Nanobody variants against a bacterial anti-sigma factor antagonist

Target, a bacterial anti-sigma factor antagonist: MGISCKRNDEKKTATIQVEGQFDFSLHQAFRDAYRDLTLPGTHVRLDLSKTSYMDSSALGMILLLKEHTDKLGGKITLVSPSEAVNKILTIANFHKLLPVEN

Starting nanobody (numbered sequentially, not by an antibody scheme): EVQLVESGGGLVQAGGSLRLSCAASGFTVSNFLVGWYRQAPGKQRVVVASIFIGGYAFYPDSVKGRFTISRDNAKNTVYLQMNSLKPEDTAVYYCAKRDSRTIAVDHWGQGTQVTVSS

Predicted structure:
């Protein structure tokens, strides 16, 4: 359970992985994972492959990460959502806001 | 008991503006996904704006740049500012709340009519 982040400054990438339930209880850890990403042009990969559940607060937190990444002139991709998480993203029209890779 | 009450609809000439209000009770608007939807005669109800937890707004291309969703948390009210109105914007406009777990709409308002004359 929890949040991890791996950075590669040479490739200007950061991978944030969310394991388990993605809800408001992870708010502080999620913000801490990206707060210090300041390299212009950084591509953030949000890895949802181990995310079992996601609620409306998680959708809002993802959009705050998108705002952070946009300010850097970078981009964000949601990676490997399960069928259940992908259904939530679809209902919320998230694939119209940011790319999703399966 | 959750209630959503829309107001501000009416008749306006093309190119005009209207501001719709959605007064909410029984829940705090800033804690939920809230949106504006419209239904033209003989058509399905479709989203025209959503405001997410944290304040991020979504708009379909058909209204982007013309419509703005906002909220006033002190009044527990969500607004839709509609500018540069066109006859195709004629519809009943509904405010709706989404369930925090399933993300599906769980409560609708009664709607307010907007009619845009050419």
């Amino acid at each position: 359970m929890g949040i991890s982040c791996k950075r590669n400054d040479e490739k200007k990438t950061a991978t944030i992985q969310v394991e388990g339930q993605f809800d408001f209880s992870l708010h502080q850890a999620f913000r801490d994972a990206y707060r210090d990403l300041t390299l212009p042009g950084t591509h953030v990969r949000l890895d949802l492959s181990k995310t079992s559940y996601m609620d409306s607060s998680a959708l809002g937190m993802i959009l705050l990460l998108k705002e952070h990444t946009d300010k850097l002139g970078g981009k964000i991709t949601l990676v490997s959502p399960s069928e259940a998480v992908n259904k939530i993203l679809t209902i919320a029209n998230f694939h119209k806001l940011l790319p999703v890779e399966n | 008991e959750v209630q959503l009450v829309e107001s501000g609809g009416g008749l306006v000439q093309a190119g005009g503006s209207l501001r719709l209000s959605c007064a909410a009770s029984g829940f705090t608007v800033s804690n939920f996904l809230v949106g504006w939807y419209r239904q033209a005669p003989g058509k399905q109800r479709v989203v025209v704006a959503s405001i997410f937890i944290g304040g991020y707004a979504f708009y379909p291309d058909s209204v982007k740049g013309r419509f703005t969703i906002s909220r006033d948390n002190a009044k527990n009210t969500v607004y839709l500012q509609m500018n540069s109105l066109k006859p195709e914007d004629t519809a009943v406009y509904y405010c709706a709340k989404r369930d925090s777990r399933t993300i599906a709409v769980d409560h609708w308002g009664q709607g307010t009519q907007v009619t845009v004359s050419s």

Every structure and effect described here is predicted, and none rests on a binding measurement.

(1) The mutation S100L, in the nanobody's CDR3, is expected to hurt relative to the starting design. S100 forms a backbone-to-backbone hydrogen bond with target S56, whereas the leucine mutant cannot be placed reliably on the target. Leucine offers the same backbone groups, so its bulky, nonpolar side chain is the likely difficulty at this polar spot.

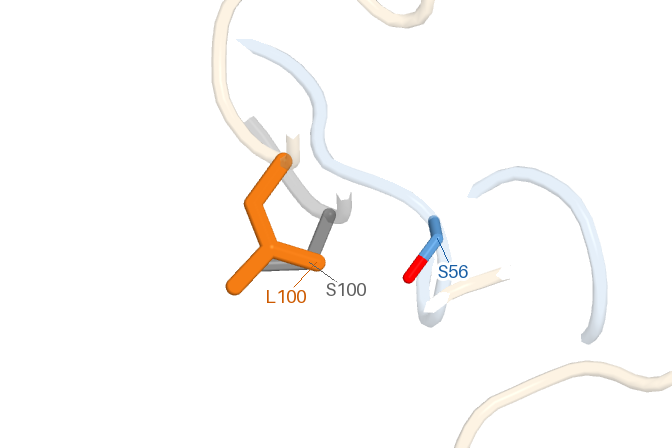
S100L beside target S56, with the old side chain in gray, the new one in orange and the target in blue. Only one of the repeated predictions is pictured each time, with dashes for its possible hydrogen bonds; the text counts only contacts that most of the models share.

(2) In CDR2, Y56L is expected to hurt, leaving the starting design as the running best. The nanobody's Y56 rests against target L63 and L97, and no dependable complex emerges with leucine. Hydrophobic character alone seems a poor substitute for the flat ring and polar tip of tyrosine.

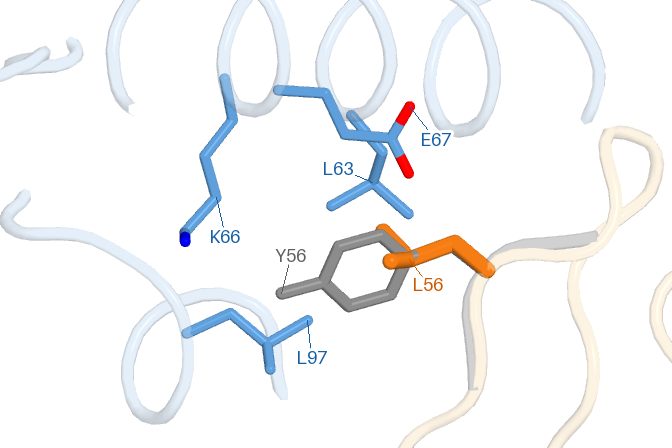
Y56L laid onto the earlier design's pose, with target L63, K66, E67 and L97.

(3) The CDR3 mutation S100N is expected to help, and this mutant becomes the running best. Asparagine keeps the backbone hydrogen bond with target S56 and also packs against that residue. Elsewhere, nanobody F52 exchanges its contact with target L97 for one with L59. A somewhat longer side chain that stays polar plausibly fills the space beside the target serine better.

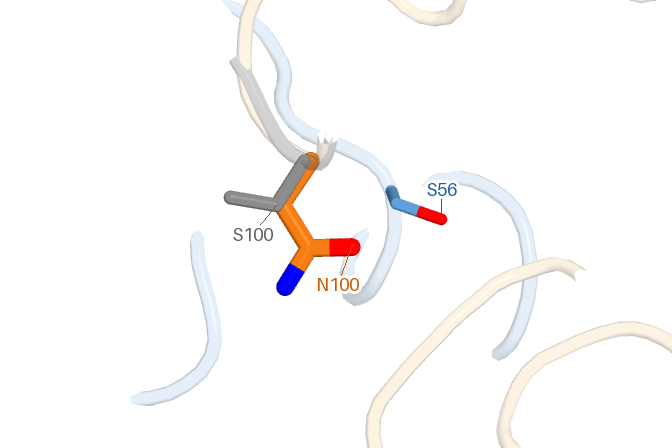
S100N next to target S56.

(4) F58N, in CDR2, is expected to hurt and is not kept. Both phenylalanine and asparagine lie against target L97, so the contacts alone do not explain the difference. One possibility is that a polar amide makes a poor partner for the leucine's hydrocarbon surface.

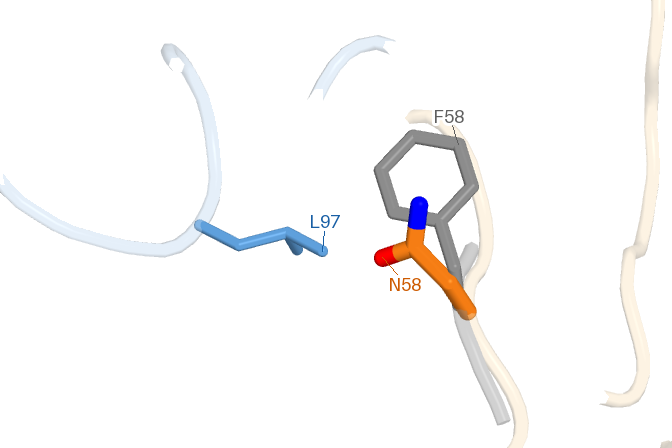
F58N with target L97.

(5) Mutating CDR1 with L33S is expected to hurt badly. Nanobody L33 only grazes target S56, yet the serine mutant has no trustworthy binding arrangement. So slight a contact hardly accounts for the loss, and the leucine, which is retained, may instead support the nanobody's own binding loops.

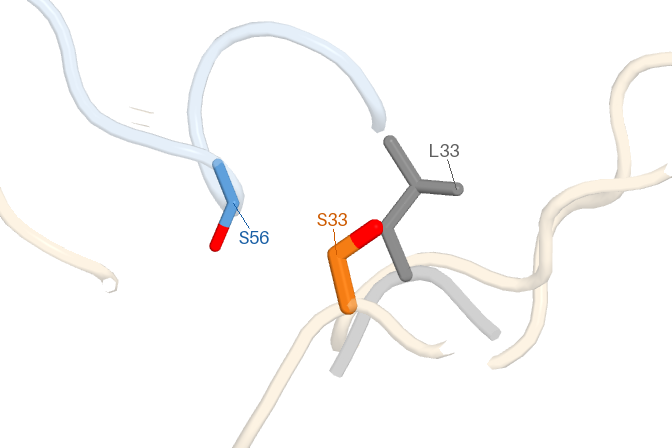
L33S and target S56.

(6) I103V, in CDR3, is expected to help and joins S100N in the running best. Isoleucine contacts target D55, S56, L59, I91 and A92; valine keeps D55, L59 and I91, gives up S56 and A92, and reaches I88. Nanobody N100 also gains a further backbone hydrogen bond to target S56. The shorter branched side chain may let the loop settle more comfortably against this largely hydrophobic patch.

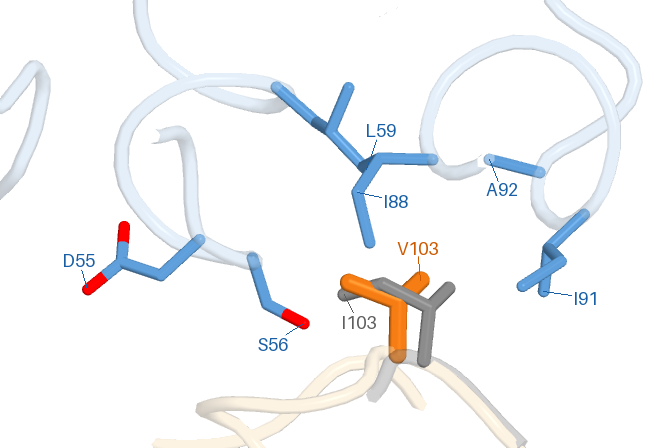
I103V among target D55, S56, L59, I88, I91 and A92.

(7) The reversion N100S is expected to hurt, so asparagine stays. Serine preserves the bond between the two backbones at target S56, but loses the additional hydrogen bond and the packing there. This agrees with mutant 3 and suggests that asparagine's advantage holds with either isoleucine or valine at nanobody position 103.

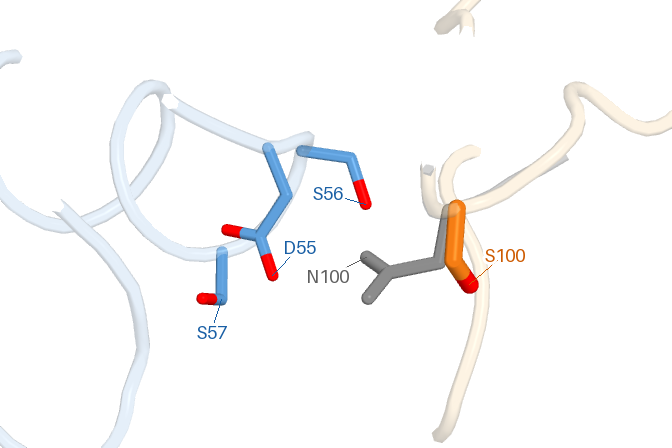
N100S with target D55, S56 and S57.

(8) Y56W enlarges the CDR2 ring and is expected to hurt severely. In the running best, the tyrosine lies against target L63 and hydrogen-bonds to K66; with tryptophan, the nanobody's placement becomes uncertain. The indole lacks the hydroxyl and may be too wide for this site along the target helix.

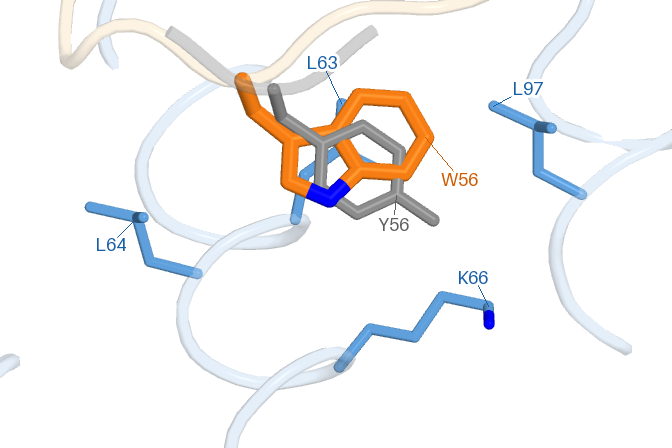
Y56W near target L63, L64, K66 and L97.

(9) Introducing a positive charge into CDR2 with F58K is expected to hurt. F58 touches target N93 and L97 in the running best, while lysine makes no consistent contact and the nanobody sits differently on the target. A flexible, charged side chain probably favors solvent over the surface around L97.

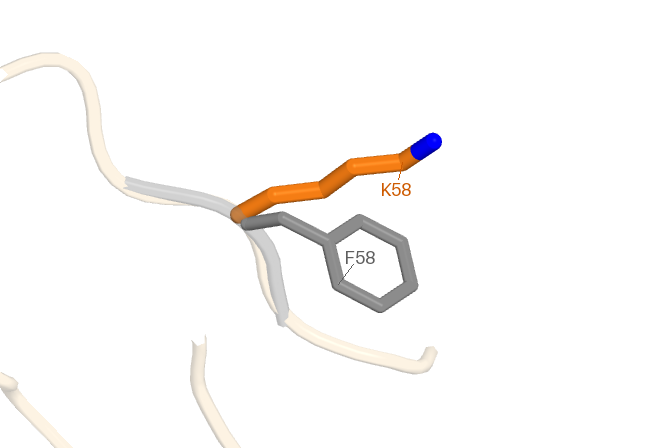
F58K, with the old nanobody laid onto the new pose and no target residue near enough to draw.

(10) At the same position, F58V is expected to help and is carried forward with S100N and I103V. Valine stays against target L97 but loses phenylalanine's contact with N93, so no added contact explains the gain. Taken with the asparagine and lysine mutants, the result suggests a preference for a compact, nonpolar side chain.

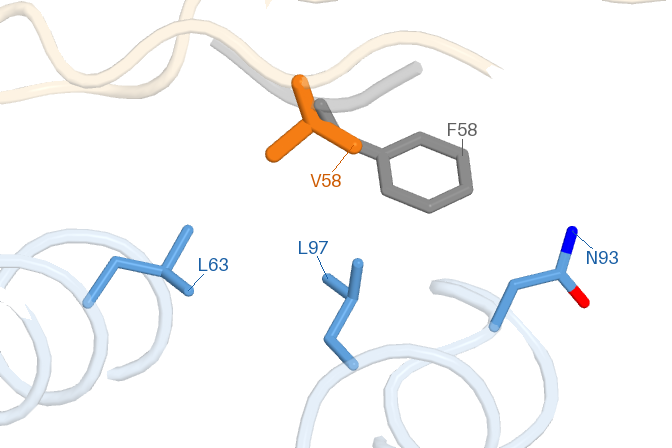
F58V with target L63, N93 and L97.

(11) The CDR2 mutation I53P is expected to hurt and is set aside. Isoleucine spans target S56 and S57, whereas proline reaches only S56. In CDR3, N100 trades a backbone hydrogen bond to target S56 for another hydrogen bond to that residue, and V103 now touches it too. The reduced coverage, perhaps together with proline's constraint on the backbone, appears to outweigh these adjustments.

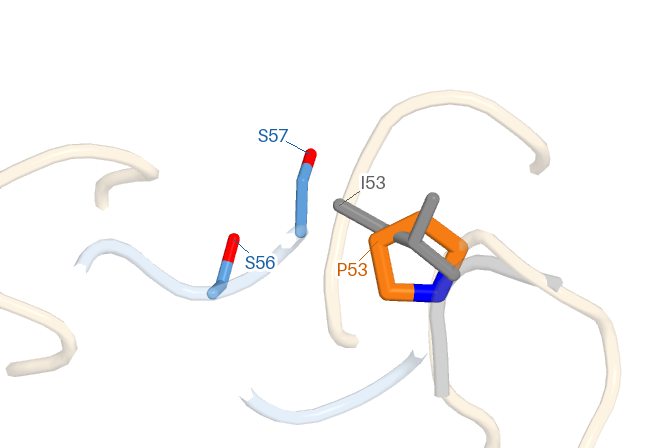
I53P beside target S56 and S57.

(12) Replacing the CDR2 tyrosine through Y56N is expected to hurt greatly. Y56 packs against target L63 and E67 in the running best; asparagine touches L63 and L64 and hydrogen-bonds to E67. Nanobody V58 gains contact with target L63 and V103 with target S56, while N100 swaps a hydrogen bond to target D55 for one to S56. These new contacts do not explain the outcome, but a small amide may be unable to replace the ring's broad surface.

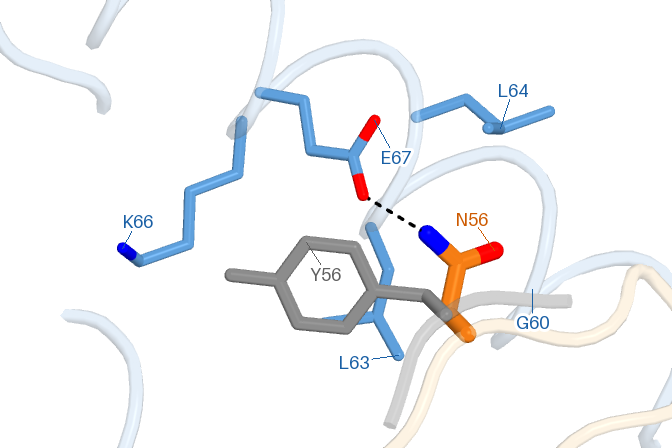
Y56N among target G60, L63, L64, K66 and E67.

(13) A104E, in CDR3, is expected to help and enters the running best. Alanine scarcely reaches target I91, whereas glutamate packs against it, although nanobody N100 loses its hydrogen bond to target D55. No salt bridge is seen. The benefit may come from glutamate's methylene groups covering the isoleucine while its carboxylate stays in water.

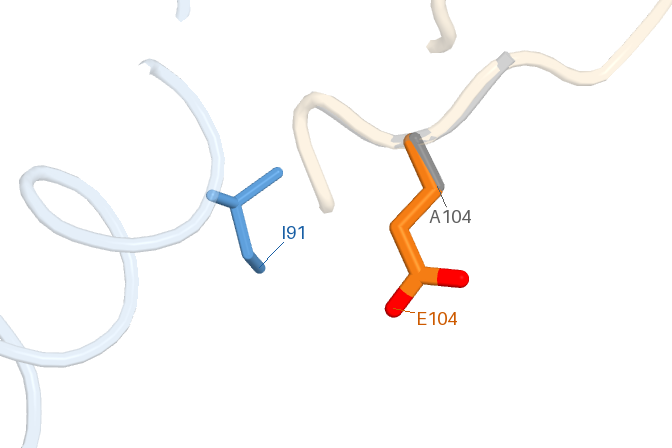
A104E next to target I91.

(14) Nearby in CDR3, T102V is expected to hurt substantially. Threonine makes only glancing contact with target I88 and I91, yet the valine mutant yields no reliable complex. The two side chains are similar in shape, differing by a hydroxyl in place of a methyl. That hydroxyl may shape the loop or keep it solvated, though the target contacts do not show this.

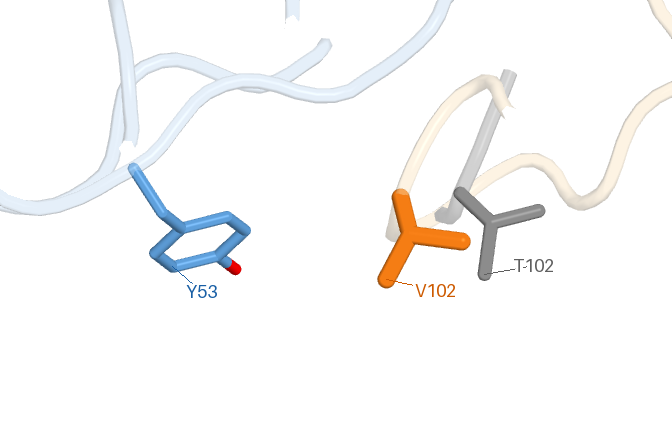
T102V with target Y53.

(15) The CDR2 mutation V58Y is expected to hurt, and valine remains. Both side chains contact target L97, but in the mutant nanobody F52 loses its packing against target G60, and R101 loses its backbone hydrogen bond to target Y53. The larger ring may nudge the nanobody enough to loosen both loops, consistent with valine's earlier advantage over phenylalanine.

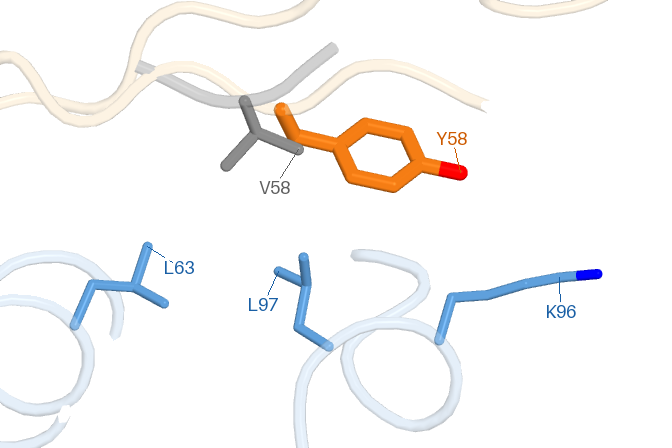
V58Y near target L63, K96 and L97.

(16) I53G removes a CDR2 side chain and is expected to hurt sharply. Isoleucine covers target S56 and S57, and the glycine mutant cannot be positioned with confidence. Glycine offers no comparable packing and probably loosens the loop. As with proline, the result points to a need for a side chain that reaches both serines.

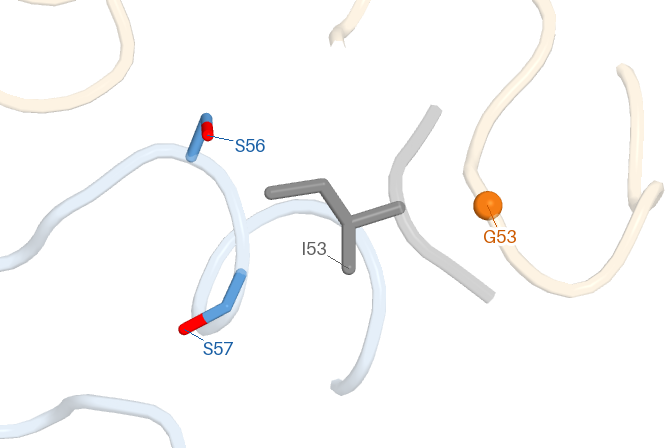
I53G with target S56 and S57.

(17) With Y56F, CDR2 loses a single hydroxyl, a change expected to hurt greatly. Phenylalanine packs against target L63 and E67 just as tyrosine does, so the contacts leave the loss unexplained. The hydroxyl may suit the charged surroundings of target K66 and E67, as its hydrogen bond to K66 in an earlier running best suggests.

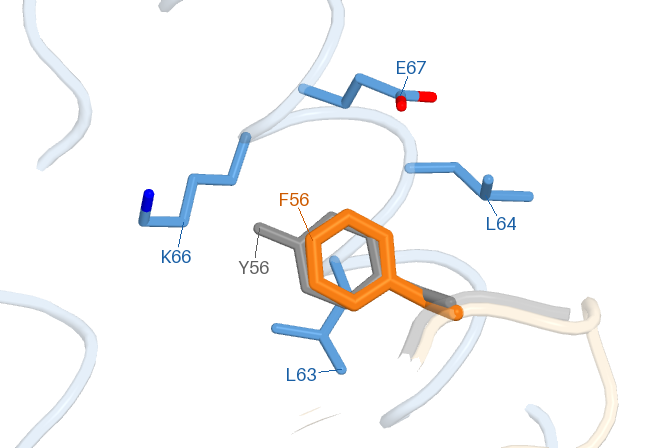
Y56F beside target L63, L64, K66 and E67.

(18) Y56W, now in a background that includes F58V and A104E, is expected to hurt severely. The tyrosine's packing against target L63 and E67 gives way to a complex too uncertain to interpret. The agreement with mutant 8 suggests that the mismatch lies with tryptophan at this site rather than with the surrounding mutations.

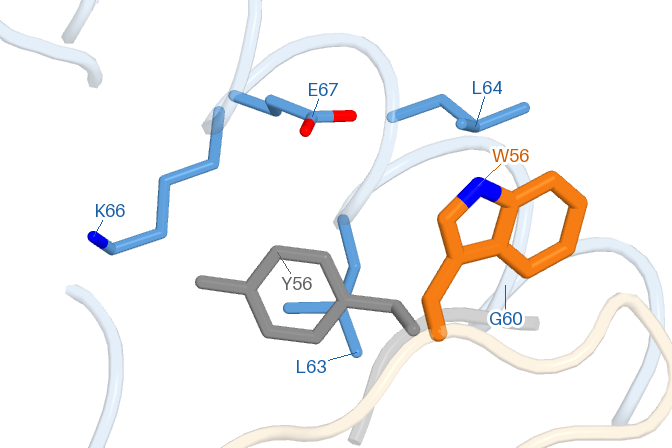
Y56W among target G60, L63, L64, K66 and E67.

The best design overall is mutant 13, which carries F58V, S100N, I103V and A104E. It is predicted to be far better than the starting design, and its interface is modelled with confidence.

Final nanobody: EVQLVESGGGLVQAGGSLRLSCAASGFTVSNFLVGWYRQAPGKQRVVVASIFIGGYAVYPDSVKGRFTISRDNAKNTVYLQMNSLKPEDTAVYYCAKRDNRTVEVDHWGQGTQVTVSS

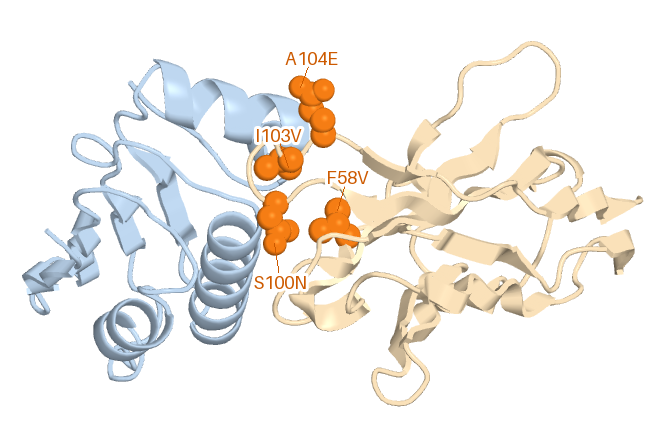
The whole final complex, with the target in pale blue, the nanobody in pale orange and the side chains that differ from the start as orange spheres.

Against this target, the predictions favor a binder that covers a mostly helical, hydrophobic surface and hydrogen-bonds to the adjoining residues. In CDR2, this means an aromatic F52 against target L59, G60, L63 and F94, a branched I53 across target S56 and S57, and a compact, nonpolar valine at position 58 against target L97. Nanobody position 56, facing target L63 and E67, favors tyrosine over every replacement tried, apparently for both its ring and its hydroxyl.

In CDR3, the predictions favor a polar asparagine at position 100 to pack and hydrogen-bond with target S56, and a small branched valine at 103 against target L59, I88 and I91. Glutamate at 104 is long enough to rest on target I91, and R101 adds a backbone hydrogen bond to target Y53.

The predictions disfavor leucine at nanobody position 100, proline or glycine at 53, and polar, charged or aromatic side chains at 58. They also favor keeping the nanobody's L33 and T102: both make little contact with the target, yet L33S and T102V are each expected to hurt badly.